User: The target is a DUF4878 domain-containing protein from Comamonas, or possibly one domain of it: MISRRTCLALGLAAGLSACFGSGPEATVKGFYAAVAAGDTDKAIGFLALQSVSANEMIMVKGKVQMMVAAGKTQIDANGGLQDVQIVSQQEQGEAALRVQLQVTFKNGKTDTDNMNLVKEKDGWKIRL

The starting minibinder is: QESSLSEEQLEKVFFQLFPIMLDNFRDFLDELEKSGEEVSIEKIIKFLEEMFEDFLEFFSKLIKN

In silico complex, binder last:
Amino acid sequence: MISRRTCLALGLAAGLSACFGSGPEATVKGFYAAVAAGDTDKAIGFLALQSVSANEMIMVKGKVQMMVAAGKTQIDANGGLQDVQIVSQQEQGEAALRVQLQVTFKNGKTDTDNMNLVKEKDGWKIRL
Amino acid sequence: QESSLSEEQLEKVFFQLFPIMLDNFRDFLDELEKSGEEVSIEKIIKFLEEMFEDFLEFFSKLIKN
């Protein structure tokens, strides 16, 4: 009763992420928000890294740094990030998805992207 | 459909990526030194090839084909 409405209300801040944002869409939105902020460390937090060795992490870090730099430049060139939506998805086996995204910029322009997602113990992660 | 980046914006991205690649290469060499692994030309070339492939992947997406 009140706890259900309170849960929805608390979702407007940190609780919203816990109540509504545990799925694939929350992951892709969070990743793009980190890119728009130029926050490489936060962007890395959305990646599937459980099977990445210490040696491989150097390459992953460099790849994400370049991705964030290029992505932020594109986003800023279009006035900022407006929205990211999953427009279709395909199962890639158990607990794996390929998703097609529509990215909307504040100037009204759009772009498309594709991502591979895998479900880990702590949520959906992006597999590079 | 496309990001519509200007030539100036593409040049900016190009020059932002180079320092990142250089720093990442330095980190690779430092890790090889710490690990005690033999530094070979083959390992260096392979790492540089993978880095350059990543650079081309991201840069080509911005140009839009």
């Amino acid at each position: 009763m009140i706890s259900r409405r309170t849960c929805l209300a608390l979702g407007l801040a940190a609780g919203l992420s816990a109540c509504f944002g545990s799925g694939p869409e929350a992951t892709v939105k969070g990743f793009y928000a980190a890119v728009a902020a130029g926050d490489t460390d936060k962007a890395i937090g959305f990646l599937a890294l459980q099977s990445v060795s210490a040696n491989e992490m150097i390459m992953v870090k460099g790849k994400v740094q370049m991705m964030v730099a290029a992505g932020k430049t594109q986003i800023d060139a279009n006035g900022g990030l407006q929205d990211v939506q999953i427009v279709s998805q395909q199962e890639q086996g158990e607990a794996a998805l390929r998703v097609q995204l529509q990215v909307t910029f504040k100037n009204g322009k759009t772009d498309t992207d594709n991502m591979n997602l895998v479900k880990e113990k702590d949520g959906w992660k992006i597999r590079l | 459909q496309e990001s519509s980046l200007s030539e100036e914006q593409l040049e900016k991205v190009f020059f932002q990526l180079f320092p990142i690649m250089l720093d990442n290469f330095r980190d690779f060499l430092d890790e090889l030194e710490k690990s005690g692994e033999e530094v070979s030309i083959e390992k260096i070339i392979k790492f540089l090839e993978e880095m350059f492939e990543d650079f081309l992947e991201f840069f080509s997406k911005l140009i839009k084909n």

Where do they meet?

Reply: Two binder helices lie against a mostly helical stretch of the target, from Ala54 to Asn78, with a greasy middle of Ile58, Met59, Met66, Met67 and Ala70. The binder's N-terminal tail reaches toward the target's Phe105 and Thr110. All structures and effects here come from a prediction model, so real binding may differ. Each step mutates the parent, the best design so far.

User: The first step is I20F, E31T, M51Q and F58H. On the target, Ile20 touches Gln65 and Met66, Glu31 touches Ile58, Met51 grazes Met59 and Met66, and Phe58 lies against Lys63, Met66 and Met67. What happens?

Reply: The variant is far less likely to bind, by the model, and has no reliable placement. Two hydrophobic side chains near the target's methionines turn polar, which may hurt, but no single mutation can be blamed.

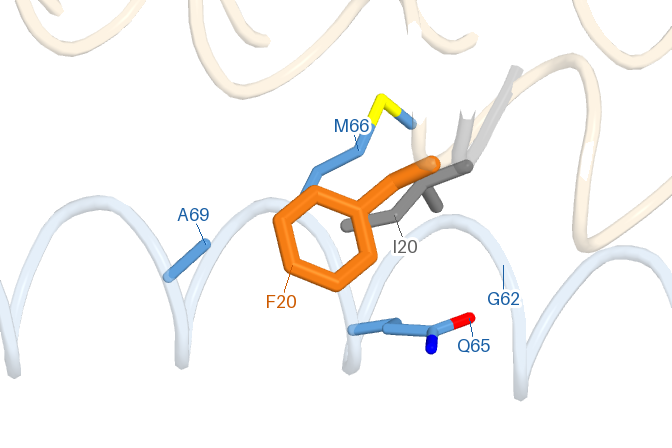
I20F near the target's Gln65 and Met66, with the old side chain gray, the new one orange and target residues blue. Only one of the repeated predictions is pictured each time, with dashes for its possible hydrogen bonds; a bond that most other predictions lack is treated as absent in the text.

User: What about L5R, F28W, E31R and E57D? Glu31 rests on the target's Ile58, while Leu5 skims Thr73, Gln74 and Ala77, Phe28 skims Ile58, and Glu57 skims Lys63.

Reply: These are predicted to weaken binding greatly. The model cannot settle on a complex, so contacts offer no explanation.

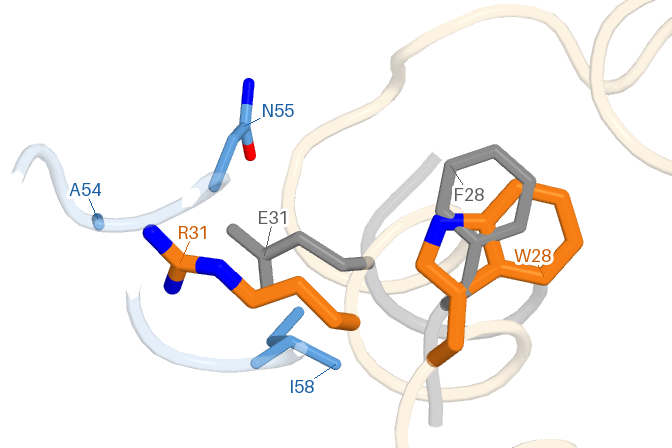
E31R and F28W beside the target's Ala54, Asn55 and Ile58.

User: Next are E2D, S3I, E37R and L62F. Glu2 has no lasting partner, Ser3's backbone hydrogen-bonds to the target's Asn78, Glu37 brushes Asn55, and Leu62 sits on Ala70 and Gln74.

Reply: The set is predicted to be harmful, and the docking becomes uncertain. Phenylalanine might crowd the target's Ala70, though any of the mutations could be responsible.

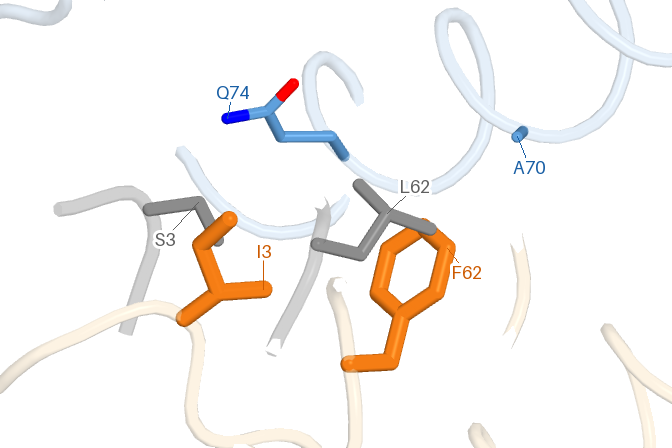
S3I and L62F with the target's Ala70 and Gln74.

User: And I20F with F58R? Both original residues touch the target's Met66, with Ile20 also on Gln65 and Phe58 on Lys63 and Met67.

Reply: Predicted binding weakens sharply, with no dependable pose. Arginine brings positive charge beside the target's Lys63 and methionines, a plausible mismatch. However, both steps that make the binder's position 58 polar or charged also contain I20F, so the effects cannot be separated.

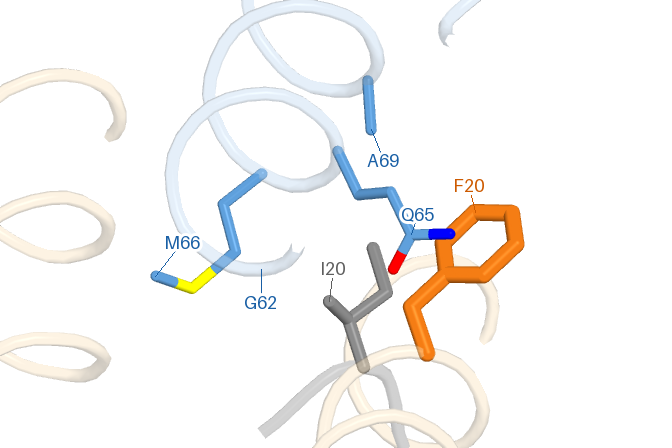
I20F among the target's Gly62, Gln65, Met66 and Ala69.

User: What does Q1Y do alone? Gln1 only brushes the target's Thr110.

Reply: It makes the design less likely to bind, by the model, and the pose becomes unclear. Such a light original contact does not explain why.

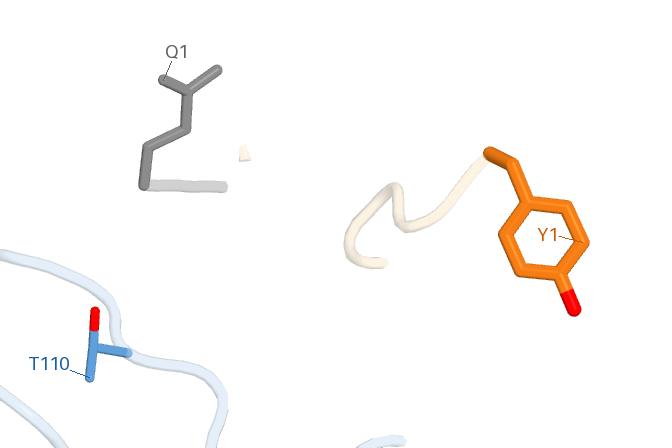
Q1Y near the target's Thr110, with the variant laid onto the earlier design's pose.

User: How about E57K and F58Y? Glu57 is at the fringe of the target's Lys63, and Phe58 covers Lys63, Met66 and Met67.

Reply: The pair is predicted to be harmless, though no better, so the parent stays. Lys57 finds no regular partner, while Tyr58 rests on the target's Met66, Met67 and Ala70. Keeping a six-carbon aromatic ring probably preserves the fit against the methionines.

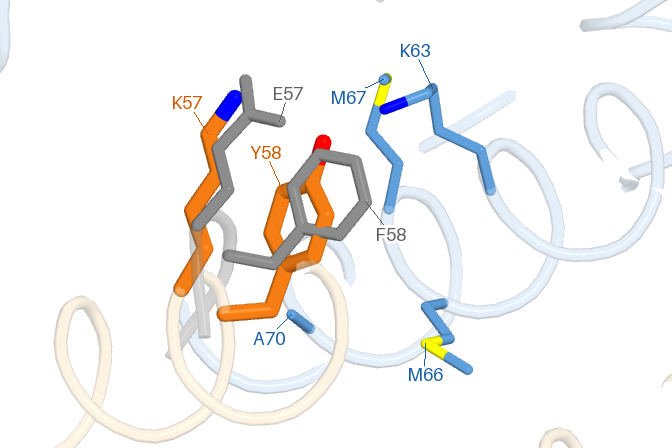
F58Y and E57K by the target's Lys63, Met66, Met67 and Ala70.

User: Then comes N24F. Asn24 hydrogen-bonds to the backbone of the target's Ile58 and lies over Gly62.

Reply: This mutation is predicted to weaken binding, and no clear arrangement emerges. Glycine leaves the target's backbone accessible to a small amide. Phenylalanine cannot make that hydrogen bond and is probably too bulky here.

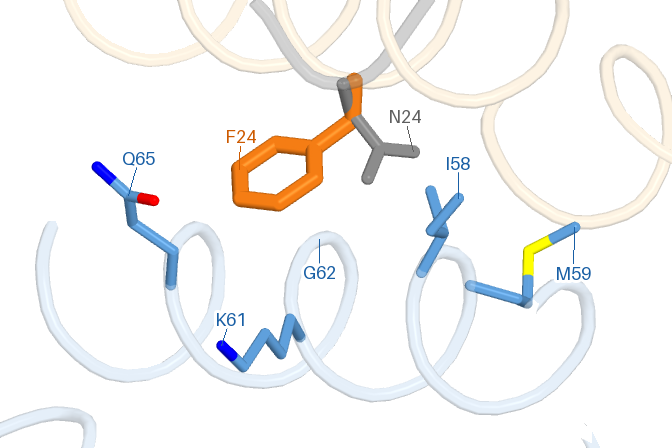
N24F facing the target's Ile58, Lys61 and Gly62.

User: And S3T with M51I? Ser3 has its backbone bond to the target's Asn78, and Met51 lightly meets Met59 and Met66.

Reply: The design is about as likely to bind as before, by the model, and neither mutation is kept. Thr3 leans on the target's Lys109 and Ile51 on Met66. Both swaps retain the original chemical character, which may explain the tolerance.

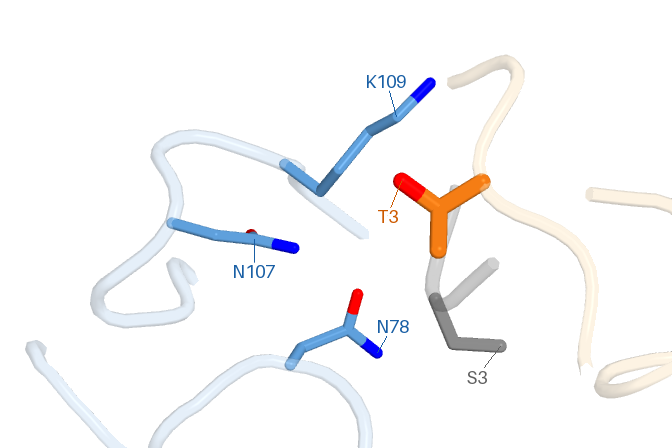
S3T near the target's Asn78, Asn107 and Lys109, with the old binder laid onto the new pose.

User: Consider S4W, V13H, N24F and F55W. Ser4 is free of the target, Val13 sits on its Ala70 and Thr73, Asn24 bonds to Ile58 over Gly62, and Phe55 grazes Met66.

Reply: Together they are predicted to be very harmful, leaving no trustworthy pose. The drop exceeds that for N24F alone, suggesting that the other, also larger, side chains add to the cost.

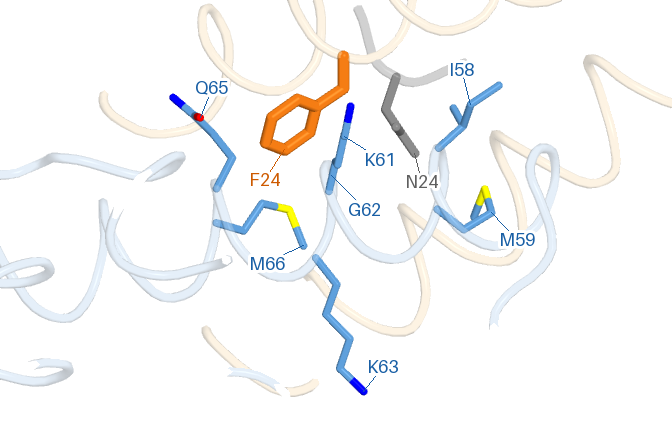
N24F amid the target's Ile58, Gly62, Gln65 and Met66.

User: What about E31Y? Glu31 lies against the target's Ile58.

Reply: E31Y is predicted to strengthen binding, and this variant becomes the parent. Tyr31 spreads across the target's Ala54, Asn55 and Ile58. A broad ring probably covers this partly hydrophobic edge better than a charged glutamate. Threonine and arginine, seen here only alongside other mutations, lack such a ring.

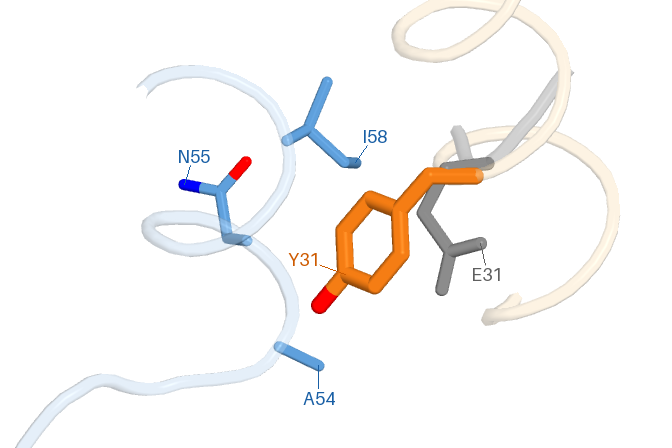
E31Y with the target's Ala54, Asn55 and Ile58.

User: Now S3V. In this parent, Ser3 hydrogen-bonds to the target's Gln74 and touches Phe105.

Reply: It is predicted to be neutral and is not kept. Val3 has no persistent contact, and the binder's Met21 comes off the target's Met66. Those interactions seem dispensable.

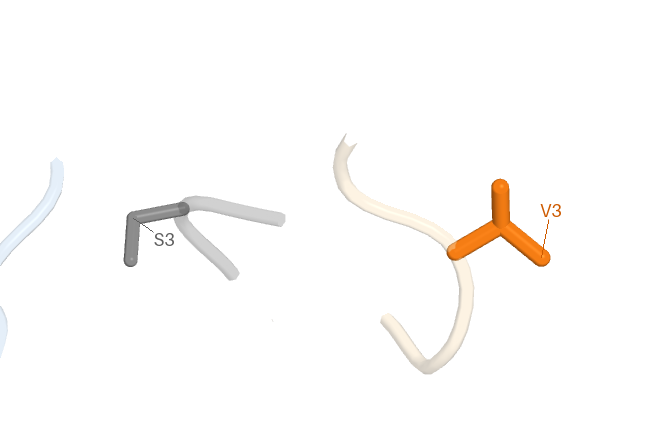
S3V, with the old binder laid onto the new pose and no target residue close enough to draw.

User: And Q9I with L17Y? Gln9 skims the target's Thr73 and Ala77, and Leu17 presses on Met66.

Reply: By the model, the result is much less likely to bind, and its position is unresolved. An aromatic ring may not fit where leucine meets the target's Met66, although Q9I could contribute.

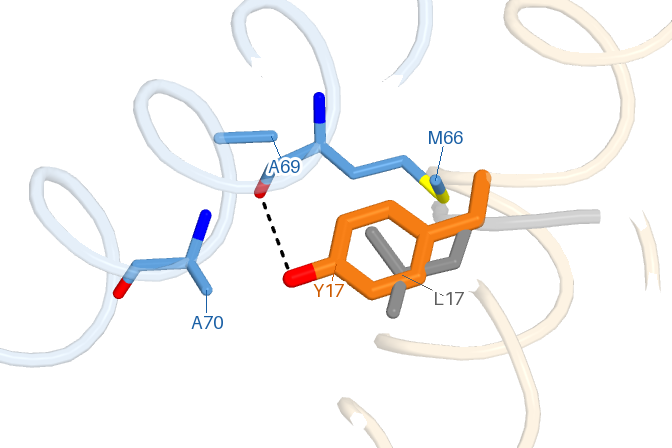
L17Y beside the target's Met66, Ala69 and Ala70.

User: Next are V13R, L17F, M21I and F55I. Val13 contacts the target's Ala70 and Thr73, Leu17 and Met21 contact Met66, and Phe55 just reaches it.

Reply: A large loss of binding is predicted, without a convincing complex. Again the binder's position 17 turns aromatic and position 13 grows, so crowding is plausible, but neither change is isolated.

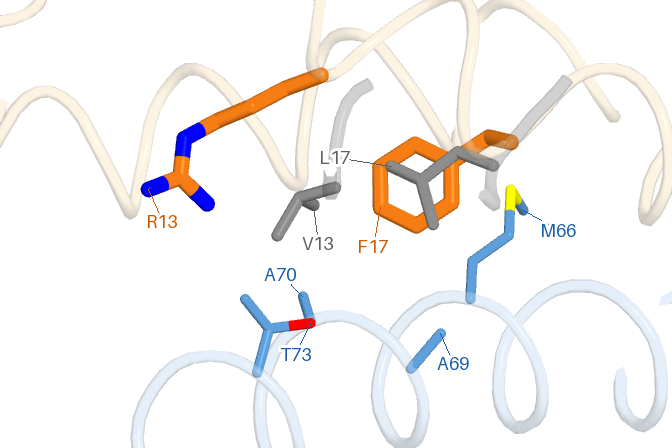
L17F and V13R near the target's Met66, Ala70 and Thr73.

User: What of E2A, F28W, F47Y and M51I? Glu2 brushes the target's Lys109 and Thr110, and Phe28 brushes Asn55 and Ile58. Phe47 rests on Ile58 and Met59, while Met51 grazes Met59 and Met66.

Reply: The combination is predicted to be helpful, and all four mutations pass into the new parent. Ala2 touches the target's Phe105 and makes a backbone hydrogen bond to Asn78. Trp28 hydrogen-bonds to Asn55, Tyr47 rests on Met59, and Ile51 meets both Met59 and Met66.

The binder's Phe55 also settles onto the target's Met66 as Met21 leaves it, and Val13 loses Ala70. Closer packing around the methionines may help, but the credit belongs to the group, since M51I brought no gain when paired with S3T.

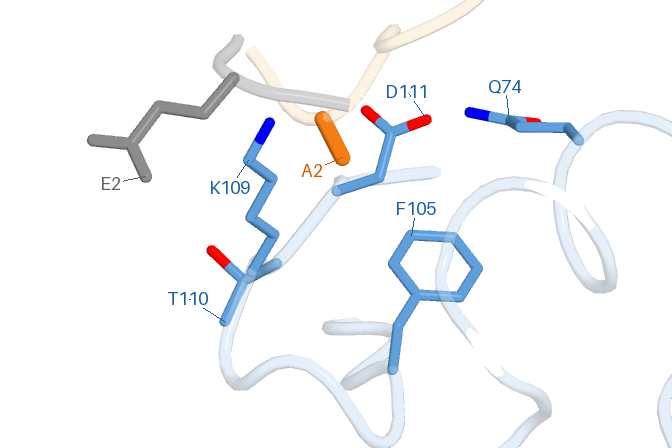
E2A near the target's Gln74, Phe105, Lys109 and Thr110.

User: And N65Q? The binder's Asn65 has no regular contact with the target.

Reply: Predicted binding is essentially unchanged, so the parent stands. The new glutamine also stays off the target, as might be expected of a similar residue at the chain's end.

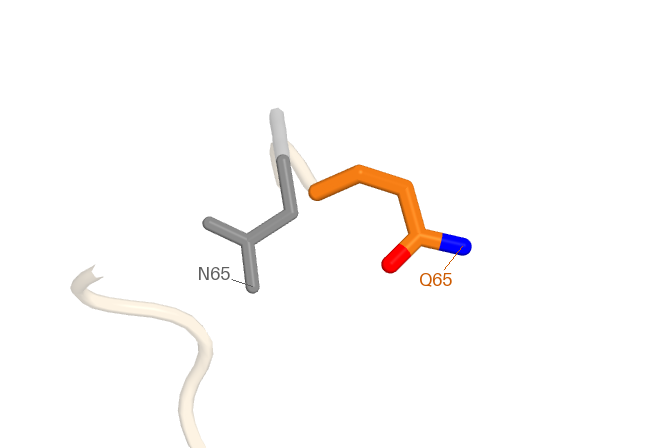
N65Q, with no target residue near enough to draw.

User: What does S3V do in this parent, where Ser3 only grazes the target's Gln74?

Reply: It is predicted to be harmless but is not adopted. Val3 rests on the target's Gln74, and the binder's Ile51 picks up Gly62. Added contacts evidently need not improve a prediction.

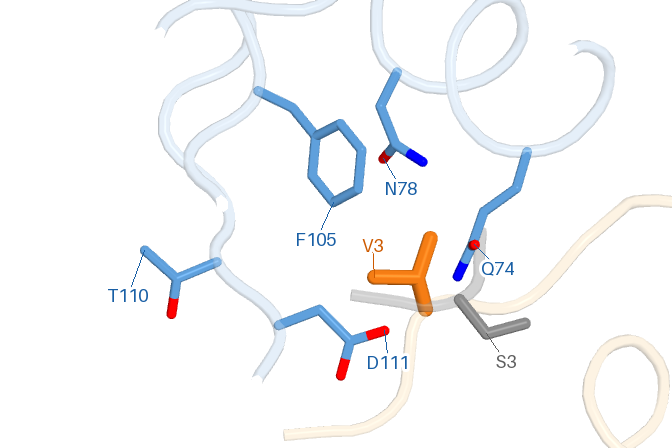
S3V by the target's Gln74, Asn78 and Phe105.

User: How about W28Y and S60M? Trp28 hydrogen-bonds to the target's Asn55, and Ser60 has no stable partner.

Reply: This variant is more likely to bind, by the model, and both mutations are kept. Tyr28 only skims the target's Asn55 and Ile58, and Met60 stays off the interface. The binder's Tyr47 gains a hydrogen bond to the backbone of the target's Met59, while Tyr31 loses Ala54. The smaller ring may let Tyr47 settle, or methionine may steady the helix, but the contacts do not decide this.

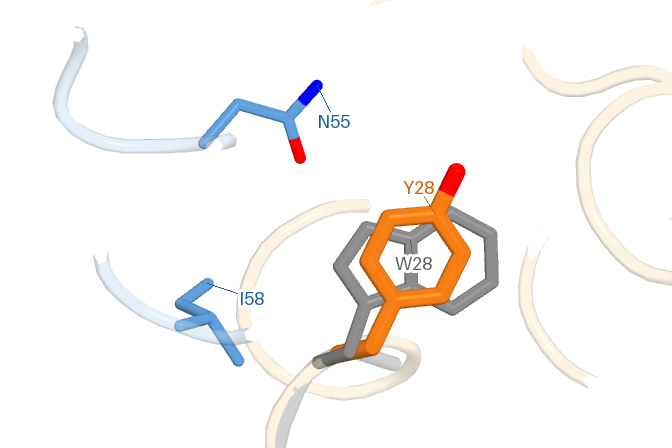
W28Y next to the target's Asn55 and Ile58.

User: Which design is best overall?

Reply: The one carrying E2A, F28Y, E31Y, F47Y, M51I and S60M, which has a confidently modelled interface and is far more likely to bind than the start, by the model. Its sequence is: QASSLSEEQLEKVFFQLFPIMLDNFRDYLDYLEKSGEEVSIEKIIKYLEEIFEDFLEFFMKLIKN

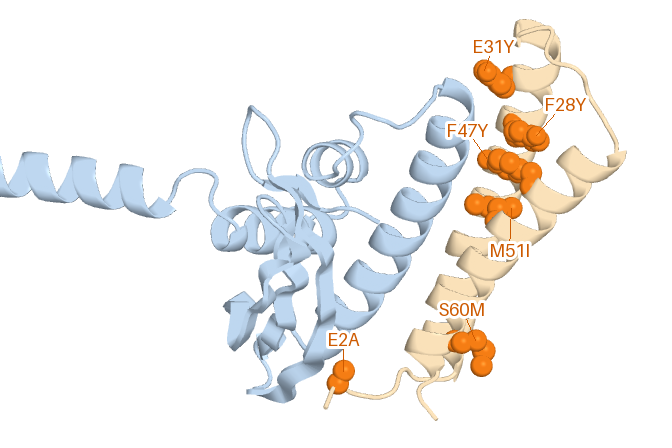
The whole final complex, with the target pale blue, the binder pale orange and side chains that differ from the start as orange spheres.

User: So what does this target want from a binder?

Reply: The predictions favor hydrophobic cover around the target's Met66, supplied by the binder's Leu17, Ile20, Ile51, Phe55 and Phe58, with tyrosine tolerated at 58. Compact Val13 and Leu62 extend that cover to the target's Thr73 and Ala70.

They also favor well-placed polar groups. The binder's small Asn24 bonds to the backbone of the target's Ile58, Tyr47 bonds to that of Met59, and Asp54, never mutated, forms a salt bridge with Lys63. At the edge, Tyr31 on the target's Asn55 and Ile58 is the only gain traced to a single mutation. The binder's tail ends up hydrogen-bonded to the target's Asn78, Lys109 and Thr110, though its contacts shift between designs and position 3 accepts threonine or valine.

The clearest things to avoid in the binder are phenylalanine at 24 and tyrosine at 1. Evidence from combined mutations also cautions against bulkier residues at 13, 17, 20 and 62, and against polar or charged replacements facing the target's methionines.